A tyrosine in a loop of an Aeromicrobium HNH endonuclease lies at the heart of the site covered by this nanobody, between a helix carrying both charged and nonpolar side chains and a strand with an available backbone edge. All structures and binding outcomes here are computed predictions, and none comes from an assay.

Target sequence: MSTTSRFSEETRAVILARAGYCCELCGRSSRIWSGWSVHHRRPARMGGDRRPETRGAANGVLLCGSGVDGCHGWIESHPAEARGKGLILRRDEIPAEVVVELKRGAVLLDDRGGFELAA

Starting nanobody: EVQLLESGGGLVQPGGSLRLSCAASGRTGSIFLMGWFRQAPGKGREFVATILWSTGSTYYGDSVKGRFTISRDNSKNTAYLQMNSLRAEDTAVYYCAAATEEESESSSEILSFYWGQGTQVTVSS

Folding the sequences together gives this model.
Amino acid sequence: MSTTSRFSEETRAVILARAGYCCELCGRSSRIWSGWSVHHRRPARMGGDRRPETRGAANGVLLCGSGVDGCHGWIESHPAEARGKGLILRRDEIPAEVVVELKRGAVLLDDRGGFELAA
Amino acid sequence: EVQLLESGGGLVQPGGSLRLSCAASGRTGSIFLMGWFRQAPGKGREFVATILWSTGSTYYGDSVKGRFTISRDNSKNTAYLQMNSLRAEDTAVYYCAAATEEESESSSEILSFYWGQGTQVTVSS
Repeated sequence: MSTTSRFSEETRAVILARAGYCCELCGRSSRIWSGWSVHHRRPARMGGDRRPETRGAANGVLLCGSGVDGCHGWIESHPAEARGKGLILRRDEIPAEVVVELKRGAVLLDDRGGFELAA
Repeated sequence: EVQLLESGGGLVQPGGSLRLSCAASGRTGSIFLMGWFRQAPGKGREFVATILWSTGSTYYGDSVKGRFTISRDNSKNTAYLQMNSLRAEDTAVYYCAAATEEESESSSEILSFYWGQGTQVTVSS
């Protein structure tokens, strides 16, 4: 991932605190396994993505696993279903405007580490 | 590899105070965040407090805001949790944690979490 598209340390900390340090998709606690992912819902391509929402907290979700196991592995092997849950976004979607289905329910995330139920 | 050693737990009366310490050793240079979590009997693990290592910014769980304060001493690779106005519901095993960032070329930023052995805090009259 390009450094221009990485979350700042502050934004990463906000995402982790929002998650309560548990996987936001399945609720699994971080203590149970090694390797975790802060997943970019709208991925940055090689060369980065200069739009500010790419690095905002609404674009990130904490997932268990590291690409081959856990919820991160599930996303990699089930992209259509992940897209249906709002976990993978198209290039023209704004993360804070797209509902994501998490363990806590269907929510809209904001860029300050908050969320609202999208009932 | 990071090793974490907690200390400072014990038995305290309601309204009392305790100070927990967590010393990090090993390859500590990649730590970007340290903090505490707790687990009461029969319950899941609860986020308590974390601190960014570089800036000192702090984050707290709702149940402890205003009563607990997390701090750090970078020269000792040590984080501290000052627990004031303790209540019976604060009784738990408190686990120190540290997060390190791994290099990644994927769409996700990979983290490793390291955990201490746990220290018991019991609030009882």

Numbering is sequential along each chain rather than by an antibody scheme, and every substitution is in the nanobody. The tyrosine is the target's Tyr21.

The first mutant is L33W/E101R/S106Q/F113Y. In the starting nanobody, Leu33 touches target Ala13 and Tyr21, Glu101 forms salt bridges with target Arg6 and Arg12, Ser106 grazes target Met1, and Phe113 rests against target Tyr21, Ser30 and Trp36. Predicted binding is far weaker, and no reliable complex emerges. Placing an arginine beside two target arginines is a plausible cause, though the substitutions cannot be separated.

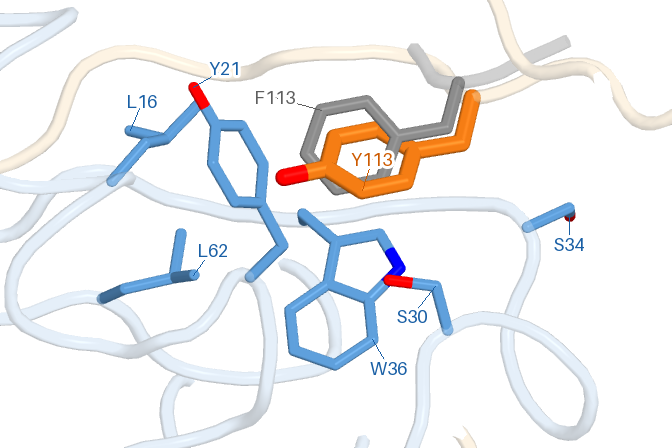
F113Y near target Tyr21, Ser30 and Trp36, with the old side chain gray, the new one orange and target residues blue. Each close-up shows one of several predicted models, with close polar atoms joined by dashes; the text counts only contacts that most of the models share.

L52D changes a CDR2 leucine that lies against Glu9, Glu10 and Ala13 of the target helix. The calculation strongly disfavors it and cannot place the nanobody with confidence. Aspartate probably suffers from bringing a negative charge next to two glutamates while removing nonpolar cover from the helix.

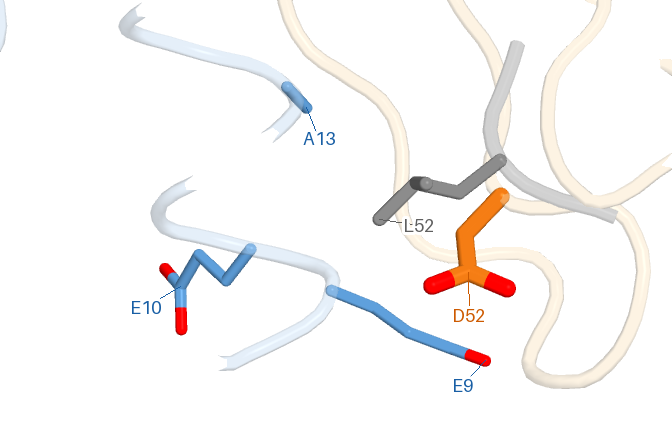
L52D beside target Glu9, Glu10 and Ala13.

In CDR1, F32I replaces a ring that contacts target Arg12 and Leu16. This mutant ranks worse. Ile32 keeps no consistent contact with the target, perhaps because a side chain branched so close to the backbone reaches the helix poorly.

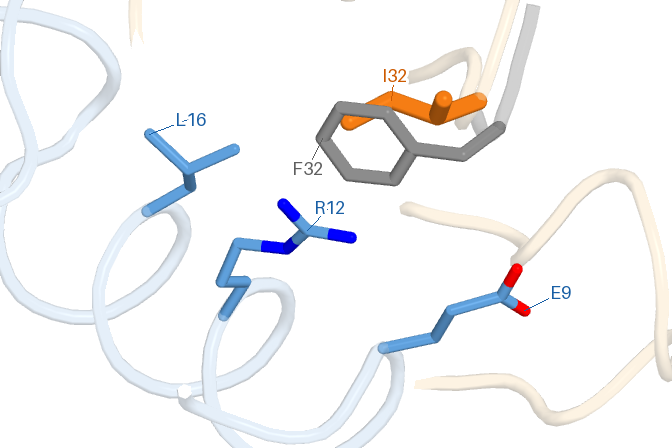
F32I with target Glu9, Arg12 and Leu16.

Next comes T50S/L52Y/S108F/L111R. Thr50 hydrogen-bonds to target Tyr21, Leu52 covers the helix, Ser108 hydrogen-bonds to target His39 and His72, and Leu111 touches target Leu16 and Val38 while pairing its backbone with target Trp36. The combination is predicted to be highly deleterious. There is no dependable structure to inspect, but arginine in a nonpolar spot and new rings in place of smaller residues could each contribute.

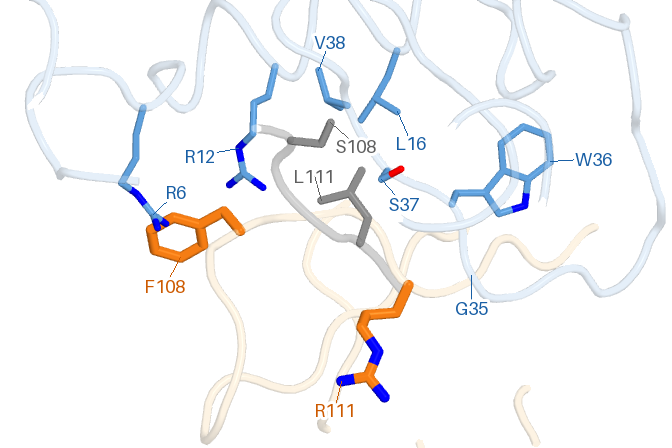
L111R and S108F near target Arg12, Leu16, Trp36 and Val38.

Y59L removes a CDR2 tyrosine that hydrogen-bonds to target Glu10 and lies over Ala13 and Val14. Predicted binding is about the same, so the starting design stays. Leu59 still touches target Val14, suggesting that nonpolar contact matters more here than the hydroxyl.

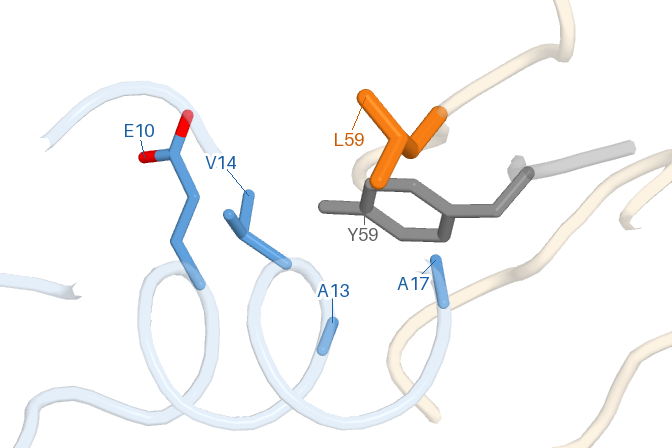
Y59L with target Glu10, Ala13 and Val14.

F113Q alters the CDR3 ring that meets target Tyr21, Ser30 and Trp36, and the calculation disfavors it. Gln113 retains only Trp36, while nanobody Ser57 and Tyr59 lose their hydrogen bonds to target Glu10. A flexible amide is probably a poor filler for this largely aromatic patch.

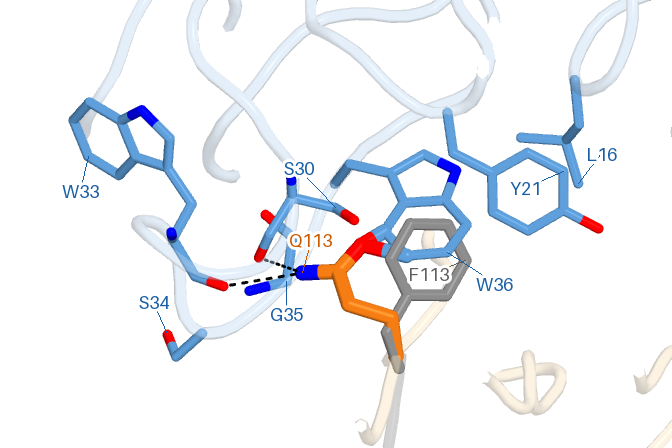
F113Q among target Leu16, Tyr21, Ser30 and Trp36.

L52M/E109V/I110W/F113P includes Leu52 on the helix, Phe113 in the aromatic patch and Ile110 against target Ser66. It also replaces Glu109, which forms a salt bridge with target Arg12 and hydrogen bonds to the backbone of target Phe7 and Val38. The mutant ranks worse. Val109 keeps only the backbone pairing with Val38, Met52 touches only Ala13, and Pro113 shifts to target Trp33 and Ser34. Trp110 adds target Gly35 and Gly65, apparently too little to offset the losses.

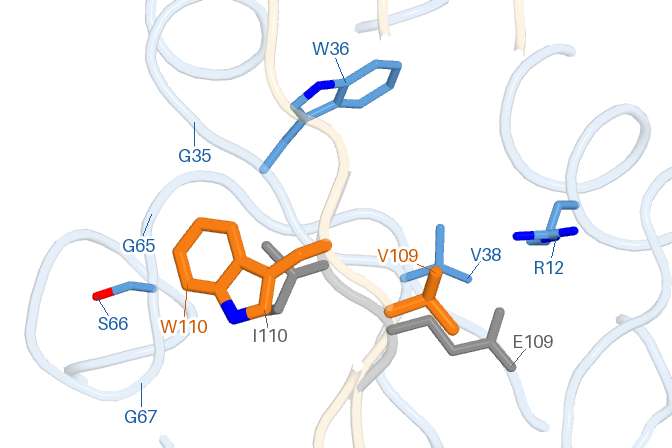
E109V and I110W near target Arg12, Trp36, Val38 and Ser66.

S106D puts an acid at a CDR3 position that only brushes target Met1. It is predicted to be beneficial and is carried forward as the best design so far. Asp106 has no persistent target contact, so direct contacts do not explain the gain. Elsewhere, nanobody Leu33, Phe37 and Ala97 pick up target Leu16, Gly20 and Tyr21, respectively, while a few other contacts lapse. Longer-range attraction to the target's arginines or a change in loop shape is possible.

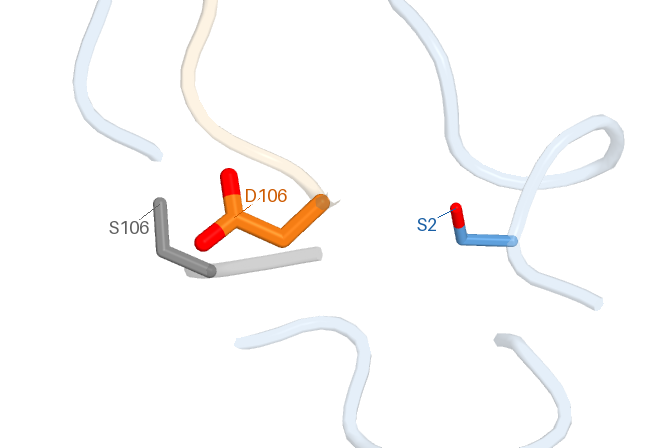
S106D near target Ser2.

On this background, F32L replaces a phenylalanine that now contacts target Glu9 and Arg12. The substitution is predicted to be neutral and is not kept. Leu32 still reaches Glu9, which suggests that a ring is not essential.

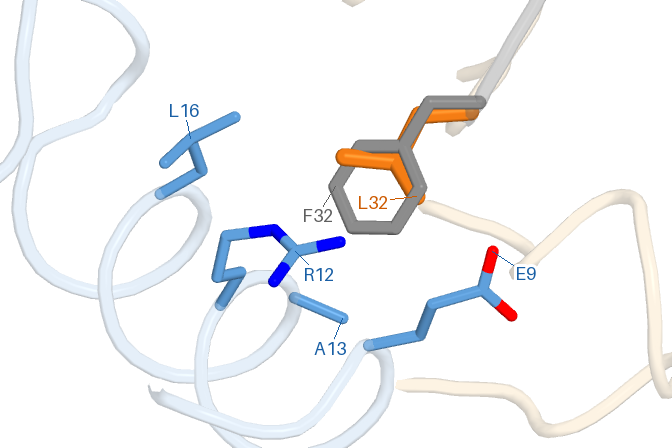
F32L with target Glu9, Arg12 and Leu16.

F32L/S104G/S112D/F113R repeats that substitution with changes in CDR3. Ser104 has no regular partner, Ser112 hydrogen-bonds to the backbone of target Ser34, and Phe113 now touches target Leu16, Tyr21, Ser30, Trp36 and Leu62. The mutant ranks far worse, with no trustworthy binding geometry. Since F32L alone is neutral, suspicion falls on the others, particularly the charge introduced into the nonpolar patch at 113.

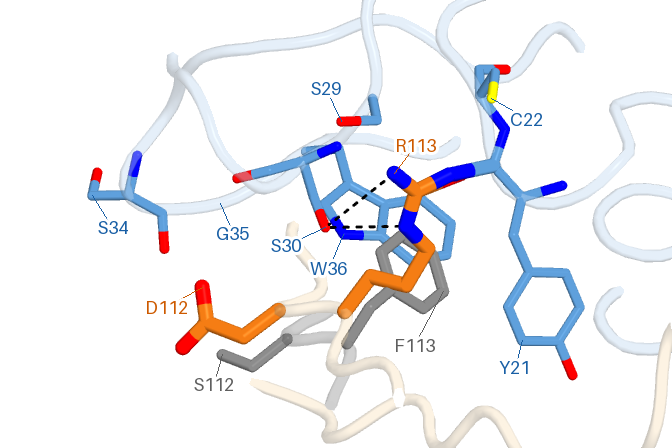
F113R and S112D near target Tyr21, Ser30, Ser34 and Trp36.

Y59G deletes the side chain covering target Ala13 and Val14. Predicted binding is weaker. Gly59 makes no lasting contact, and nanobody Thr50 loses its hydrogen bond to target Tyr21. Together with the neutral leucine result, this suggests that position 59 needs some nonpolar bulk.

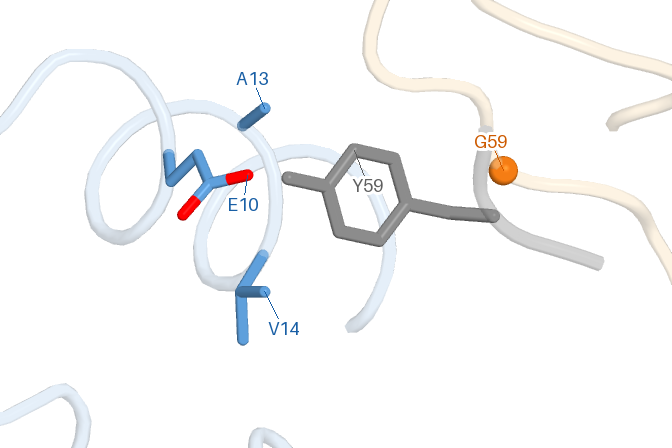
Y59G beside target Glu10, Ala13 and Val14.

S107F changes a CDR3 serine that has no stable target contact in the best design so far. It is predicted to be deleterious. Phe107 finds no partner either, and nanobody Phe32 loses touch with target Glu9. The contacts explain little, although an exposed ring might disturb the loop.

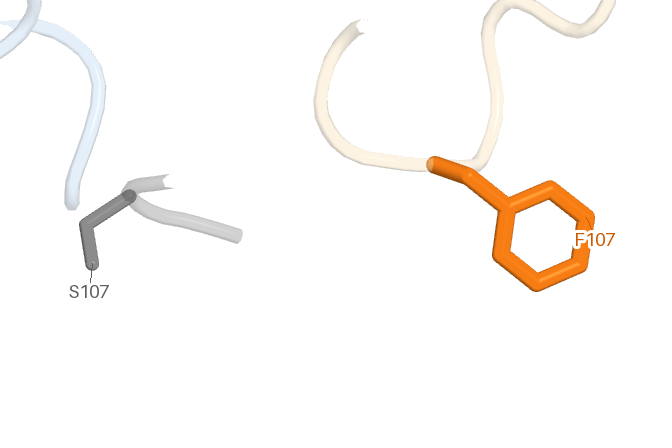
S107F, with the old nanobody laid onto the new pose and no target residue close enough to be drawn.

F32W enlarges the ring next to target Glu9 and Arg12. The ranking hardly moves, and Phe32 stays. Trp32 also reaches target Leu16, but neighboring nanobody Leu33 loses that residue and Ala13, so contact may simply be redistributed.

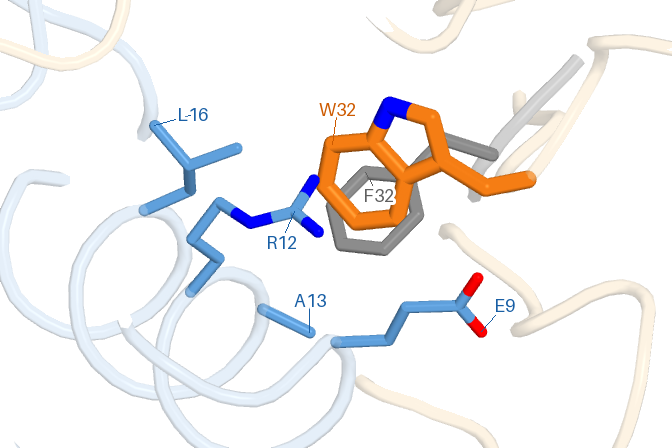
F32W with target Glu9, Arg12, Ala13 and Leu16.

I110A trims an isoleucine that now only skims target Trp36. The calculation is essentially indifferent, and the substitution is not adopted. Ala110 makes only faint contact with target Arg12, Trp36 and Ser37, consistent with the isoleucine contributing little.

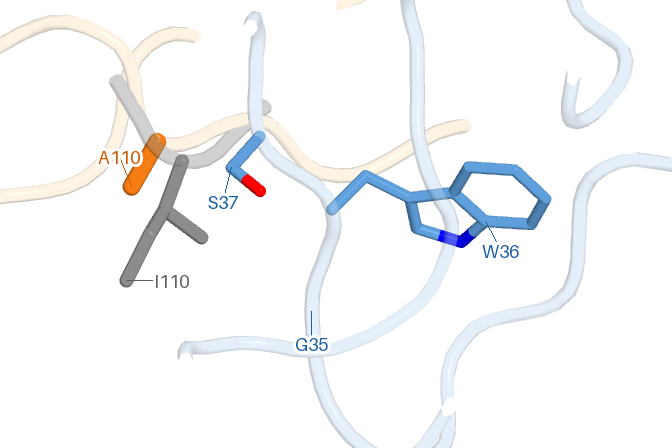
I110A near target Gly35, Trp36 and Ser37.

L33A/L52V/E109D/I110Y spans all three CDRs. Leu33 touches target Ala13, Leu16 and Tyr21, Leu52 meets target Glu9 and Glu10, Glu109 bridges to target Arg6 and Arg12, and Ile110 is barely engaged. Predicted binding is stronger, and all four substitutions enter the best design so far. Ala33 makes only light contact, while Val52 adds target Ala13 and nanobody Thr55 gains a hydrogen bond to target Glu10. Asp109 keeps the salt bridge with Arg6 and the pairing with target Val38, and hydrogen-bonds to the backbone of target Phe7. Tyr110 lies against target Ser37 and Ser66. Smaller side chains may let the helix settle closer while the tyrosine adds surface, but no single substitution can be credited.

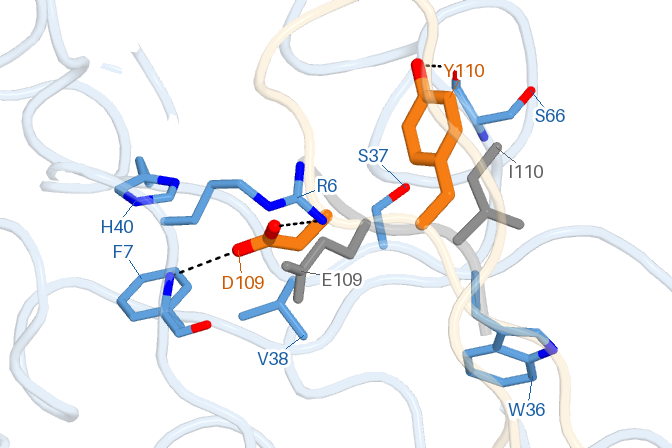
E109D and I110Y with target Arg6, Phe7, Ser37, Val38 and Ser66.

In S57D/L111M/S112T/F113W, the replaced Ser57 hydrogen-bonds to target Glu10, Leu111 pairs with and rests on target Trp36, Ser112 has no consistent partner, and Phe113 contacts target Leu16, Tyr21, Trp36 and Leu62. The calculation heavily disfavors the set and yields no convincing complex. Repulsion between Asp57 and Glu10 or crowding by Trp113 could be responsible.

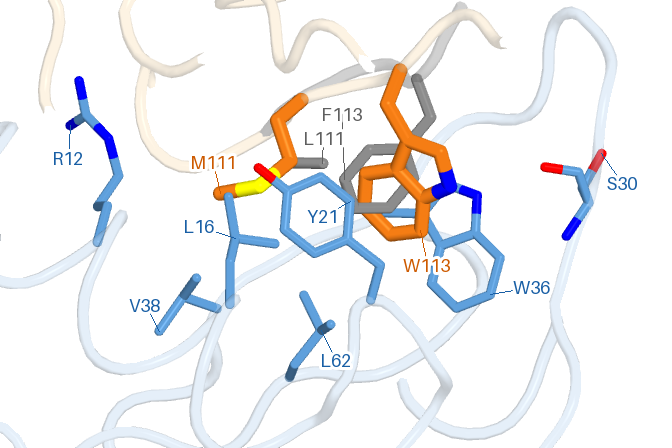
F113W and L111M among target Leu16, Tyr21, Trp36 and Leu62.

The best design overall is L33A/L52V/S106D/E109D/I110Y, which ranks better than the start and has a confidently predicted interface.

Final nanobody: EVQLLESGGGLVQPGGSLRLSCAASGRTGSIFAMGWFRQAPGKGREFVATIVWSTGSTYYGDSVKGRFTISRDNSKNTAYLQMNSLRAEDTAVYYCAAATEEESEDSSDYLSFYWGQGTQVTVSS

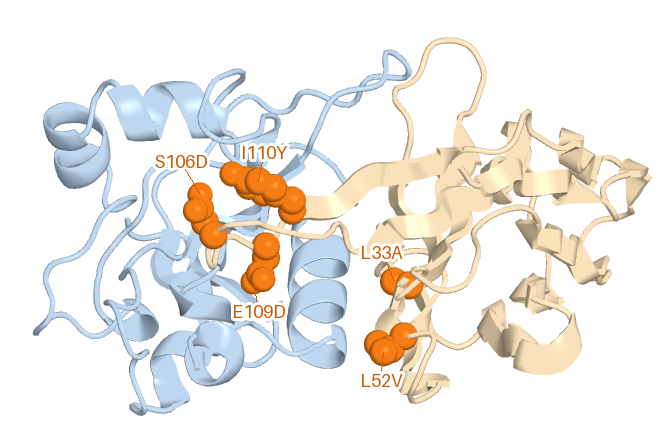
The whole final complex, with the target pale blue, the nanobody pale orange and the side chains that differ from the start as orange spheres.

Against this target, the predictions favor surrounding its Tyr21 with nanobody Phe37, Thr50, Ala97 and Phe113, with Thr50 supplying a hydrogen bond. Phenylalanine at 113, which also meets target Leu16, Trp36 and Leu62, is worth keeping: every mutant that replaces it ranks worse, although only glutamine is tested alone.

Along the target helix, the preferred design has a compact nonpolar residue at nanobody position 52 and neutral hydroxyls at 54, 55 and 57 facing target Glu9 and Glu10. Position 59 accepts tyrosine or leucine, and position 32 accepts phenylalanine, leucine or tryptophan. Acids belong at 101 and 109, facing target Arg6 and Arg12, and aspartate at 106 is favored without a clear contact. The backbone at 109 and 111 pairs with target Val38 and Trp36, leaving room for tyrosine at 110.

The predictions argue against an acid facing the target's glutamates, glutamine at 113, glycine at 59, isoleucine at 32 and phenylalanine at 107. Arginine at 101, 111 or 113 is also suspect, though that evidence comes only from combined substitutions.